# Mutating an antibody Fv against SpoVG

A histidine stood out from a helix of the putative septation protein SpoVG, with a valine one turn away and several glutamates nearby. This surface and its neighbouring loops formed the site for an antibody Fv. All structures and binding effects described here were predicted by computation, and none was measured in an experiment.

Target sequence: MKITDVRVRKLTEEGKMKCIVSITFDNLFVVHDIKVIEGHNGLFIAMPSRKVGEGNFRDIAHPINAEMRQVLEDAVLQAYHEALVQWEVAAE

Starting Fv: VH: QVQLVQSGAEVKKPGASVKVSCKASGYTFTNYIMHWVRQAPGQGLEWMGYIFERLDIAKYNEKFRGKATMTSDTSASTAYMELSSLRSDDTAVYYCARLNLTSYSLDYWGQGTTVTVSS VL: DIVMTQSPSTLSASVGDRVTITCKASQDFGNSRAWYQQKPGKAPKLLISDISTLQSGVPSRFSGSGSGTEFTLTISSLQPDDFATYFCQQARLLRITFGQGTKLEIK

The two are predicted to dock like this:
Amino acid sequence: MKITDVRVRKLTEEGKMKCIVSITFDNLFVVHDIKVIEGHNGLFIAMPSRKVGEGNFRDIAHPINAEMRQVLEDAVLQAYHEALVQWEVAAE
Amino acid sequence: QVQLVQSGAEVKKPGASVKVSCKASGYTFTNYIMHWVRQAPGQGLEWMGYIFERLDIAKYNEKFRGKATMTSDTSASTAYMELSSLRSDDTAVYYCARLNLTSYSLDYWGQGTTVTVSS
Amino acid sequence: DIVMTQSPSTLSASVGDRVTITCKASQDFGNSRAWYQQKPGKAPKLLISDISTLQSGVPSRFSGSGSGTEFTLTISSLQPDDFATYFCQQARLLRITFGQGTKLEIK
């Protein structure tokens, strides 16, 4: 299963939530609403989730091992920085 | 193991140009952003700009716009920084450094390239 | 533009001393703040990222803290290997600003 597209849907300069992305796998399957978040230890990705109880959330889709989590994170962060660099060039 | 290896020291006359190379190994070159930092003799660190290798887009500290040109050769995993119209106050050590994309810190540095401009 | 003011510029101390170096930014751009150590003739070395995250291989006597526009590097008990120049850093997006440096010397 290979990531074949990562598309930044929303880019924000301020606040902890930096962008929202969609990932397409094998040109066949898409996961929406993956977010890039600024945490205390740097940027990380948050998978789309839904509320399942008071204060409780469950990821709708997620990597099941560390290798896949790293692949997803690298791809999403790379797409975020491509969008950010292009945004900064346009704002000049 | 991540390594950044820079080209050797250069001695130049005023008006010449110099191109410093920074060869990366131990990581996927196009997955990171290479920054360049200057340190004049006895002085602190001064950010010059970066090259976003994947897009071949450079962004400069305004002080160095027109002086520095940052490029890359992704097939050789190498970043370059060229200084034009050299003057004596361009004498410095020039570092390449890799940006960590989650912390925005420079986690690996080249050994530095000393450029000396003397008349 | 961000102005980074690092203090003190020079610090004289003895082995075993506790020292604190402070960096003040004109504006708070979040947690992308770091500390570097540089020894003569060598490239800088990253010590701390994200205000307080200690890098692998860095001794636990180094620590960082801060909030708002101020952040600090503390060395709890100086060792001979710690005499060097220290630089703070802040990032605004992909743009980096360094403090002017603090030279830590043997008293």
């Amino acid at each position: 299963m290979k990531i074949t597209d990562v598309r930044v849907r929303k880019l924000t300069e301020e606040g902890k939530m930096k962008c929202i992305v969609s990932i397409t796998f094998d040109n066949l399957f898409v996961v929406h609403d993956i977010k890039v978040i600024e945490g205390h230890n740097g940027l990380f990705i948050a998978m789309p989730s839904r509320k399942v109880g008071e204060g409780n959330f469950r990821d709708i889709a997620h990597p099941i091992n560390a290798e896949m989590r790293q692949v997803l994170e690298d791809a999403v962060l790379q797409a975020y920085h491509e969008a950010l660099v292009q945004w900064e060039v346009a704002a000049e | 193991q991540v390594q950044l290896v820079q080209s050797g020291a250069e001695v130049k006359k005023p008006g010449a140009s110099v191109k410093v190379s920074c060869k990366a190994s131990g990581y996927t070159f196009t997955n990171y952003i290479m920054h360049w930092v200057r340190q004049a003799p006895g002085q602190g660190l001064e950010w010059m700009g970066y090259i976003f290798e994947r897009l071949d887009i450079a962004k400069y500290n305004e002080k160095f716009r027109g002086k520095a040109t940052m490029t890359s050769d992704t097939s050789a995993s190498t970043a370059y920084m060229e200084l034009s119209s050299l003057r004596s106050d361009d004498t410095a050590v020039y570092y390449c450094a890799r940006l960590n994309l989650t912390s925005y810190s420079l986690d690996y540095w080249g050994q530095g390239t000393t450029v000396t401009v003397s008349s | 533009d961000i102005v980074m003011t690092q203090s003190p510029s020079t610090l004289s101390a003895s082995v075993g001393d506790r020292v604190t170096i402070t960096c003040k930014a004109s504006q708070d751009f979040g947690n992308s703040r770091a500390w570097y150590q540089q020894k003569p003739g060598k490239a800088p070395k990253l010590l701390i990222s994200d205000i307080s995250t200690l890098q692998s291989g860095v001794p636990s006597r180094f620590s960082g803290s801060g909030s708002g526009t101020e952040f600090t590097l503390t060395i709890s008990s100086l060792q001979p290997d710690d005499f060097a120049t220290y630089f703070c850093q802040q990032a605004r997006l992909l743009r980096i600003t360094f403090g002017q440096g603090t030279k830590l010397e043997i008293k």

Binder residues are marked HC (heavy chain) or LC (light chain), and unmarked residues belong to the target. Numbering is sequential along each chain. At the start, CDR-H3 met the histidine, H81, while CDR-H2 lay along the helix around V85 and the light chain reached E13, E38, N41 and L84. Each variant was made from, and compared with, the best design so far, called the template.

## HC I57->R

The variant carrying HC I57->R scored far below the template. Both side chains lay against V85 from this CDR-H2 position, but with arginine three neighbours lost packing: HC Y50 with V85, HC R54 with E82, and HC L55 with Q86. The long, charged side chain probably disturbed the loop's fit along the helix.

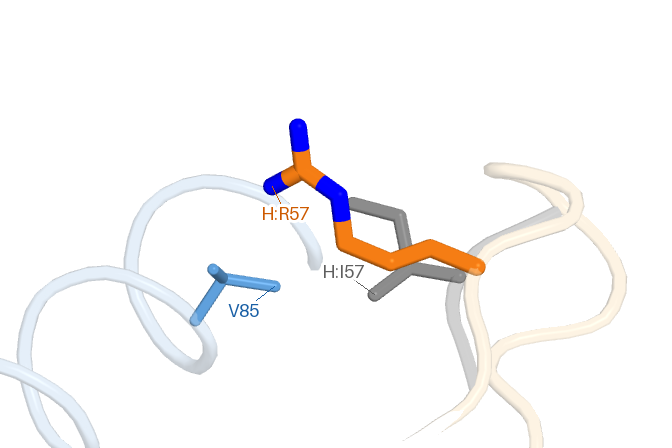
HC I57->R beside V85, with the old binder laid onto the new pose, the old side chain in gray, the new one in orange and the target in blue. Dashes in these pictures mark polar contacts in a single prediction; a bond that most other predictions lack is treated as absent in the text.

## LC N31->D

In CDR-L1, LC N31->D had a negative predicted effect. The asparagine had made a backbone hydrogen bond to E38, whereas aspartate only grazed K16, E38 and H40. Placing a carboxylate near the glutamate may have caused repulsion.

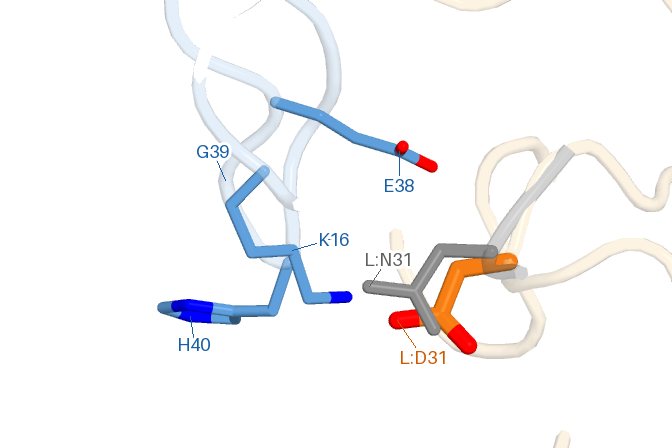
LC N31->D near K16, E38, G39 and H40.

## LC T53->N

LC T53->N scored level with the template and was not kept. The CDR-L2 threonine had hydrogen-bonded to N41, which asparagine merely brushed, suggesting that this bond contributed little.

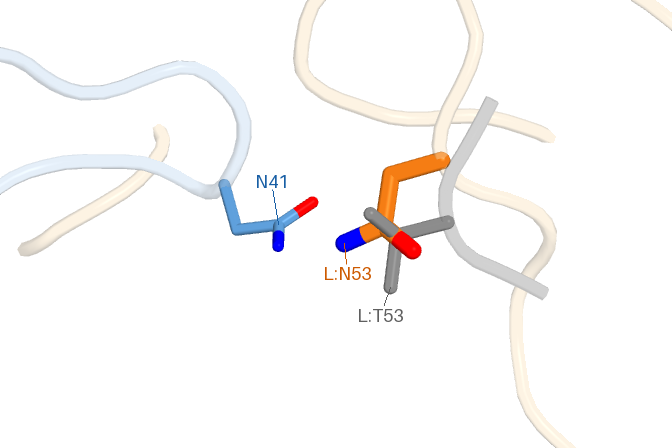
LC T53->N beside N41.

## HC L101->Y

The predicted effect of HC L101->Y, in CDR-H3, was strongly negative. Leucine had rested against H81. Tyrosine kept that contact, added a backbone hydrogen bond to H81, touched L77 and hydrogen-bonded to D74. These gains did not explain the result, although the larger ring may have been costly to accommodate.

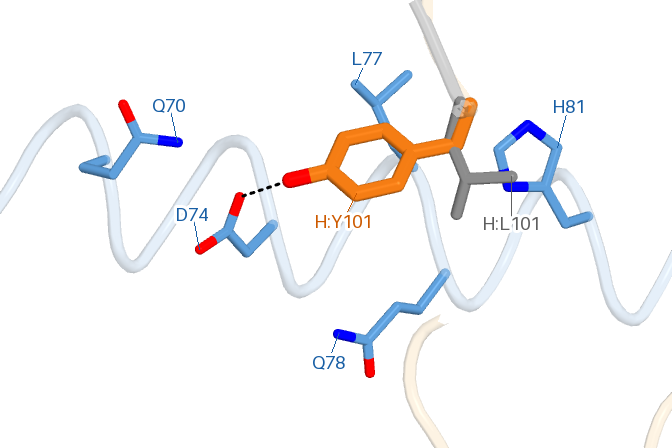
HC L101->Y with D74, L77, Q78 and H81.

## LC L94->M

With LC L94->M in CDR-L3, the design scored below the template. Leucine had sat against L84, but methionine reached H81 and V85 instead. HC F52 gained contact with Q78, while HC Y50 lost its hydrogen bond to E88, HC K59 its packing with E92, and HC Y104 its packing with L43. The longer, unbranched side chain seemed to unsettle the adjoining heavy-chain contacts.

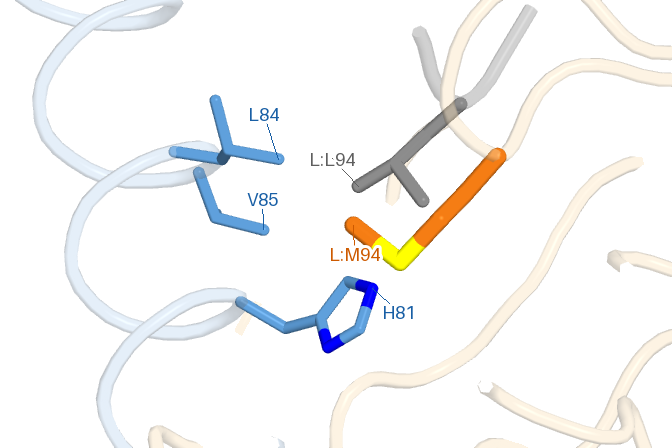
LC L94->M among H81, L84 and V85.

## HC Y50->L

HC Y50->L scored far below the template. This CDR-H2 tyrosine had both covered V85 and hydrogen-bonded to E88. The variant could not be placed reliably on the target, so the explanation remained an inference: leucine offered a hydrophobic surface but neither the reach nor the hydroxyl of tyrosine.

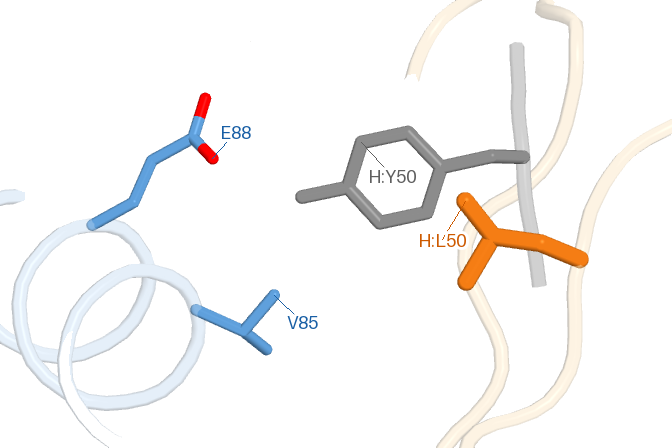
HC Y50->L with V85 and E88.

## LC S32->R

The predicted effect of LC S32->R was neutral, and the template stayed unchanged. The CDR-L1 serine had scarcely reached E38. Arginine formed a salt bridge with it and a hydrogen bond to Y80, but also approached the positive charge of K18, which may have cancelled the benefit.

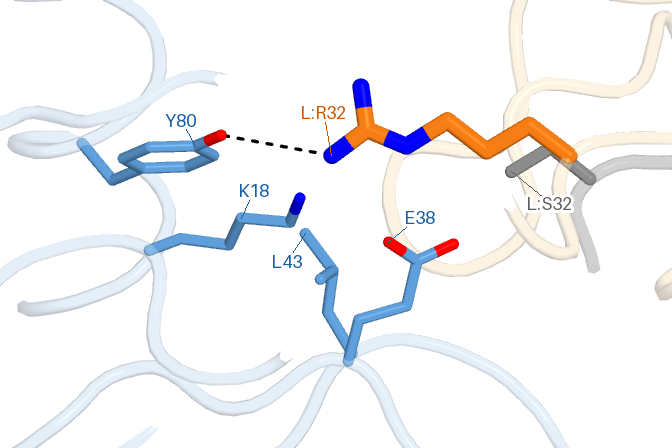
LC S32->R near K18, E38, L43 and Y80.

## HC Y50->V

HC Y50->V had a negative predicted effect. Valine made no lasting contact in place of the tyrosine's with V85 and E88, and the binder shifted. HC K59 moved its salt bridge from E92 to E88 and touched V85, while HC L101 slid from H81 to Q78. As with leucine, a shorter aliphatic side chain apparently could not do the tyrosine's job.

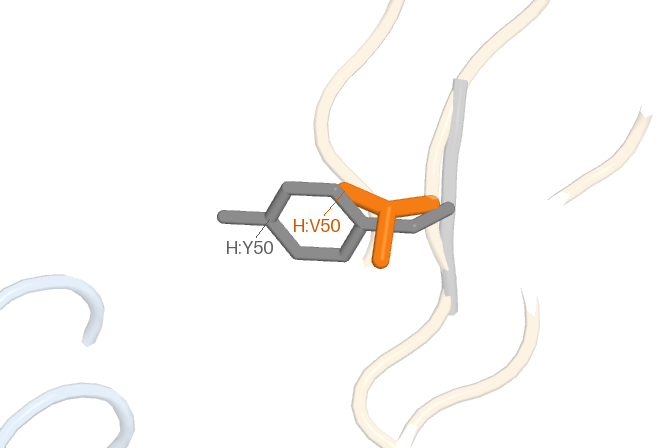
HC Y50->V, with the old binder laid onto the new pose.

## HC Y104->H

HC Y104->H scored above the template and was carried forward. The CDR-H3 tyrosine had pressed against L43 and H81 and hydrogen-bonded to the latter. Histidine kept only the hydrogen bond, and elsewhere LC N31 gained packing with E38. The smaller ring may have preserved the useful polar contact while letting the Fv settle more comfortably.

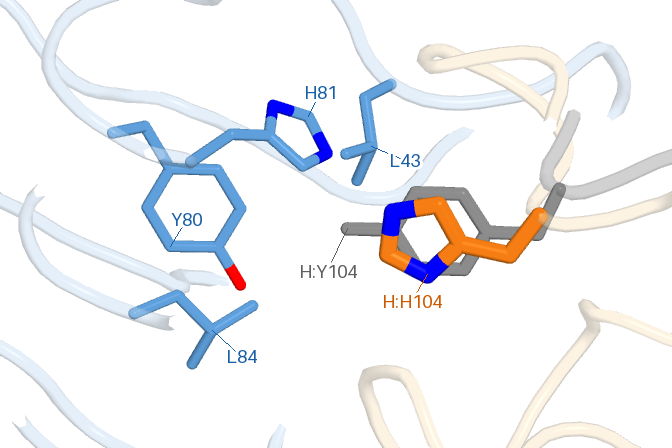
HC Y104->H with L43, Y80, H81 and L84.

## HC E53->A and LC T53->N

Together, HC E53->A and LC T53->N had a positive predicted effect, and both entered the template. Neither glutamate nor alanine at HC position 53, in CDR-H2, touched the target consistently. LC N53 kept the threonine's hydrogen bond to N41 and also packed against it, while HC L55 gained contact with V85.

Removing a negative charge near an acidic helix could have helped. LC T53->N alone had been neutral on an earlier template, but HC E53->A was never tested alone, so the gain could be assigned only to the pair.

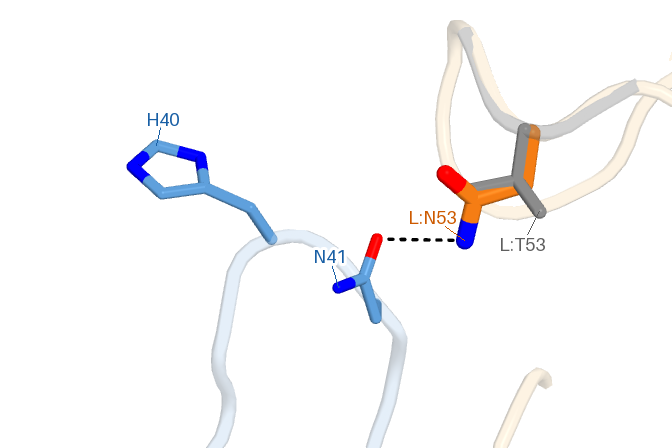
LC T53->N beside H40 and N41.

## HC F52->Y

HC F52->Y scored about the same as the template and was not adopted. Either ring lay across E82 and V85 from CDR-H2. With tyrosine, HC H104 gained packing with H81, but HC R54 lost its salt bridge and packing with E82, and HC L55 left V85. The added hydroxyl appeared to be tolerated without offering a net benefit.

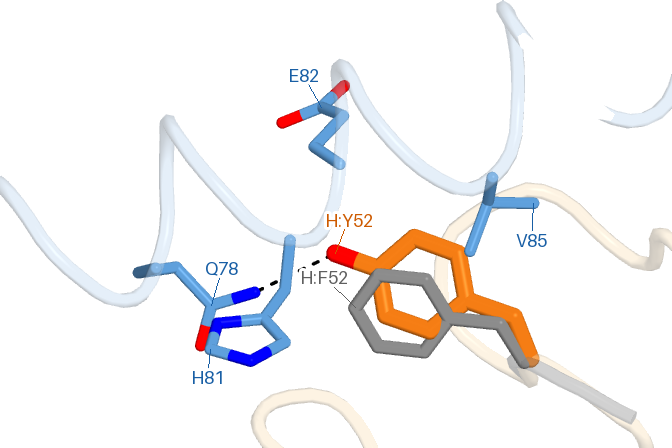
HC F52->Y with Q78, H81, E82 and V85.

## HC L101->V

For HC L101->V, the predicted effect was neutral, so leucine stayed. Valine retained the backbone hydrogen bond to H81 that leucine made in this template, but not the packing. HC F52 picked up contact with H81, perhaps compensating, while HC N31 lost packing with Q78.

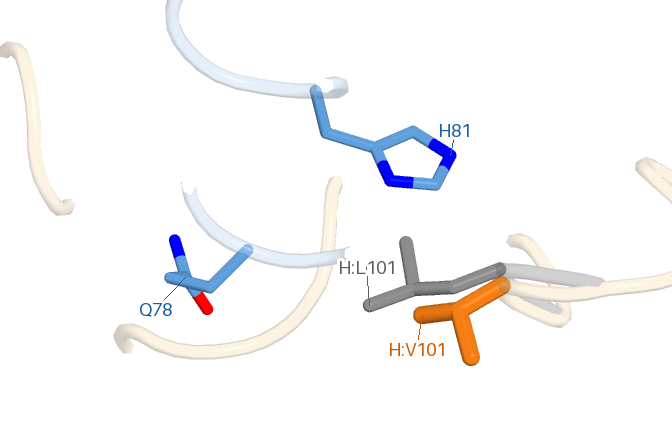
HC L101->V beside Q78 and H81.

## HC F52->K

The variant with HC F52->K scored far below the template. Phenylalanine had covered E82 and V85, and with lysine no dependable binding pose emerged. A positive charge might seem suited to E82, but the position more likely needed the flat surface shared by phenylalanine and tyrosine.

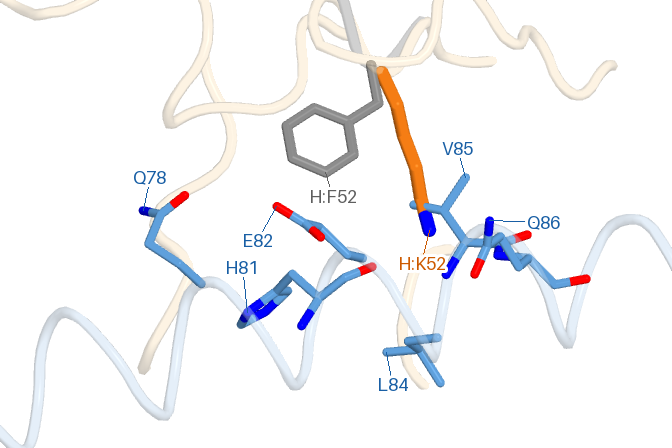
HC F52->K laid onto the earlier design's pose, near H81, E82 and V85.

## LC L93->G

LC L93->G scored above the template and was carried forward. The CDR-L3 leucine had contacted E13, L84 and W87, whereas glycine only skimmed L84 and E88. Elsewhere, LC R95 gained a salt bridge with E13, HC F52 reached H81, and HC K59 reached V89. Less bulk, or glycine's greater backbone freedom, may have allowed these other residues to fit better.

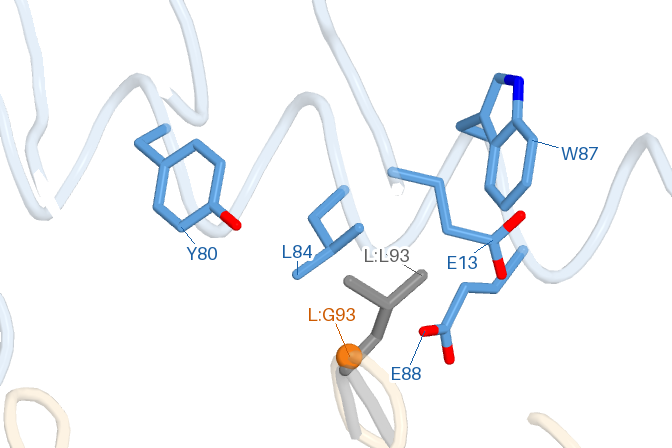
LC L93->G with E13, L84, W87 and E88.

## HC Y50->T and HC L101->V

Combining HC Y50->T with HC L101->V had a strongly negative predicted effect. Threonine lost the tyrosine's hold on V85 and E88, and in a shifted pose valine lay against D74, L77, Q78 and H81. New contacts included a salt bridge from HC K59 to E88, but HC N31 and HC R54 lost their hydrogen bonds to Q78. Earlier single mutations pointed to the missing tyrosine as the likelier cause, although this variant did not separate the two.

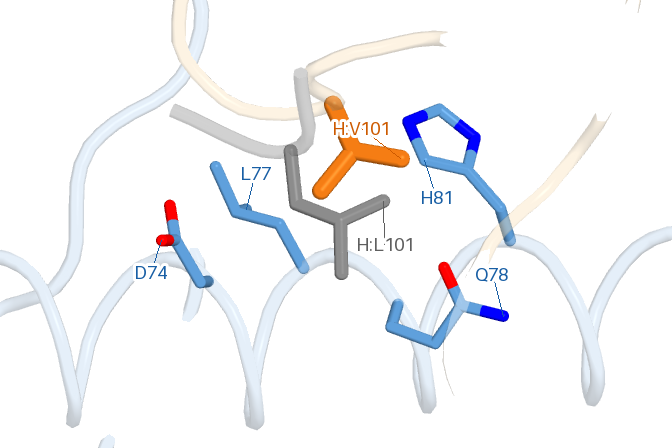
HC L101->V near D74, L77, Q78 and H81, with the old binder laid onto the new pose.

## HC F52->K on the template with LC G93

On the updated template, HC F52->K had a strongly negative predicted effect. The phenylalanine by then spanned H81, E82 and V85, and the lysine variant again could not be positioned with confidence. This supported the inferred need for a ring.

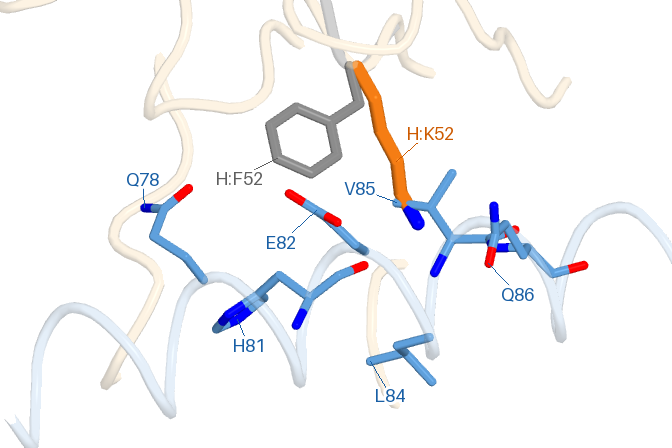
HC F52->K laid onto the earlier design's pose, with Q78, H81, E82 and V85.

## The final design and what the predictions favored

The best design carried HC E53->A, HC Y104->H, LC T53->N and LC L93->G. It scored far above the start, and its interface was predicted with confidence.

Final Fv: VH: QVQLVQSGAEVKKPGASVKVSCKASGYTFTNYIMHWVRQAPGQGLEWMGYIFARLDIAKYNEKFRGKATMTSDTSASTAYMELSSLRSDDTAVYYCARLNLTSHSLDYWGQGTTVTVSS VL: DIVMTQSPSTLSASVGDRVTITCKASQDFGNSRAWYQQKPGKAPKLLISDISNLQSGVPSRFSGSGSGTEFTLTISSLQPDDFATYFCQQARGLRITFGQGTKLEIK

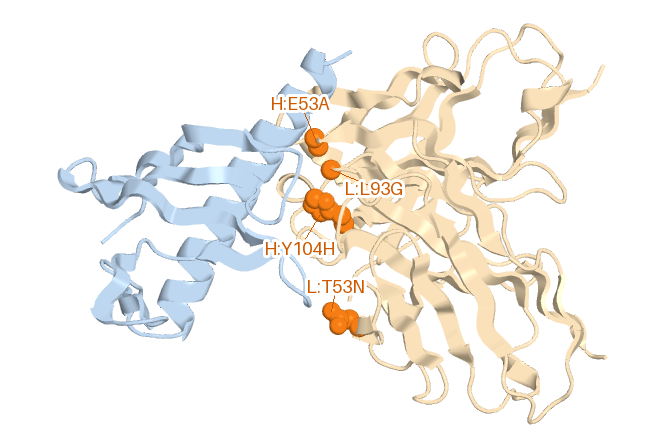
The whole final complex, with the target in pale blue, the binder in pale orange and side chains that differ from the start as orange spheres.

Against SpoVG, the predictions favored an aromatic and hydrophobic cluster around V85: HC Y50, which also hydrogen-bonded to E88, phenylalanine or tyrosine at HC position 52, and HC I57. Positive side chains bordered it, pairing HC R54 with E82, HC K59 and HC R65 with E92, and LC R92 and LC R95 with E13.

At H81, they favored modest size, with a hydrogen-bonding histidine at HC position 104 and leucine or valine at HC position 101. In CDR-L3 they preferred LC G93 beside the branched LC L94, and HC A53 with LC N53 was favorable as a pair.

The changes to avoid, according to the predictions, were shortening HC Y50, putting a positive charge at HC position 52 or 57, enlarging HC L101 to tyrosine, lengthening LC L94 to methionine, and placing an acid at LC position 31, next to E38.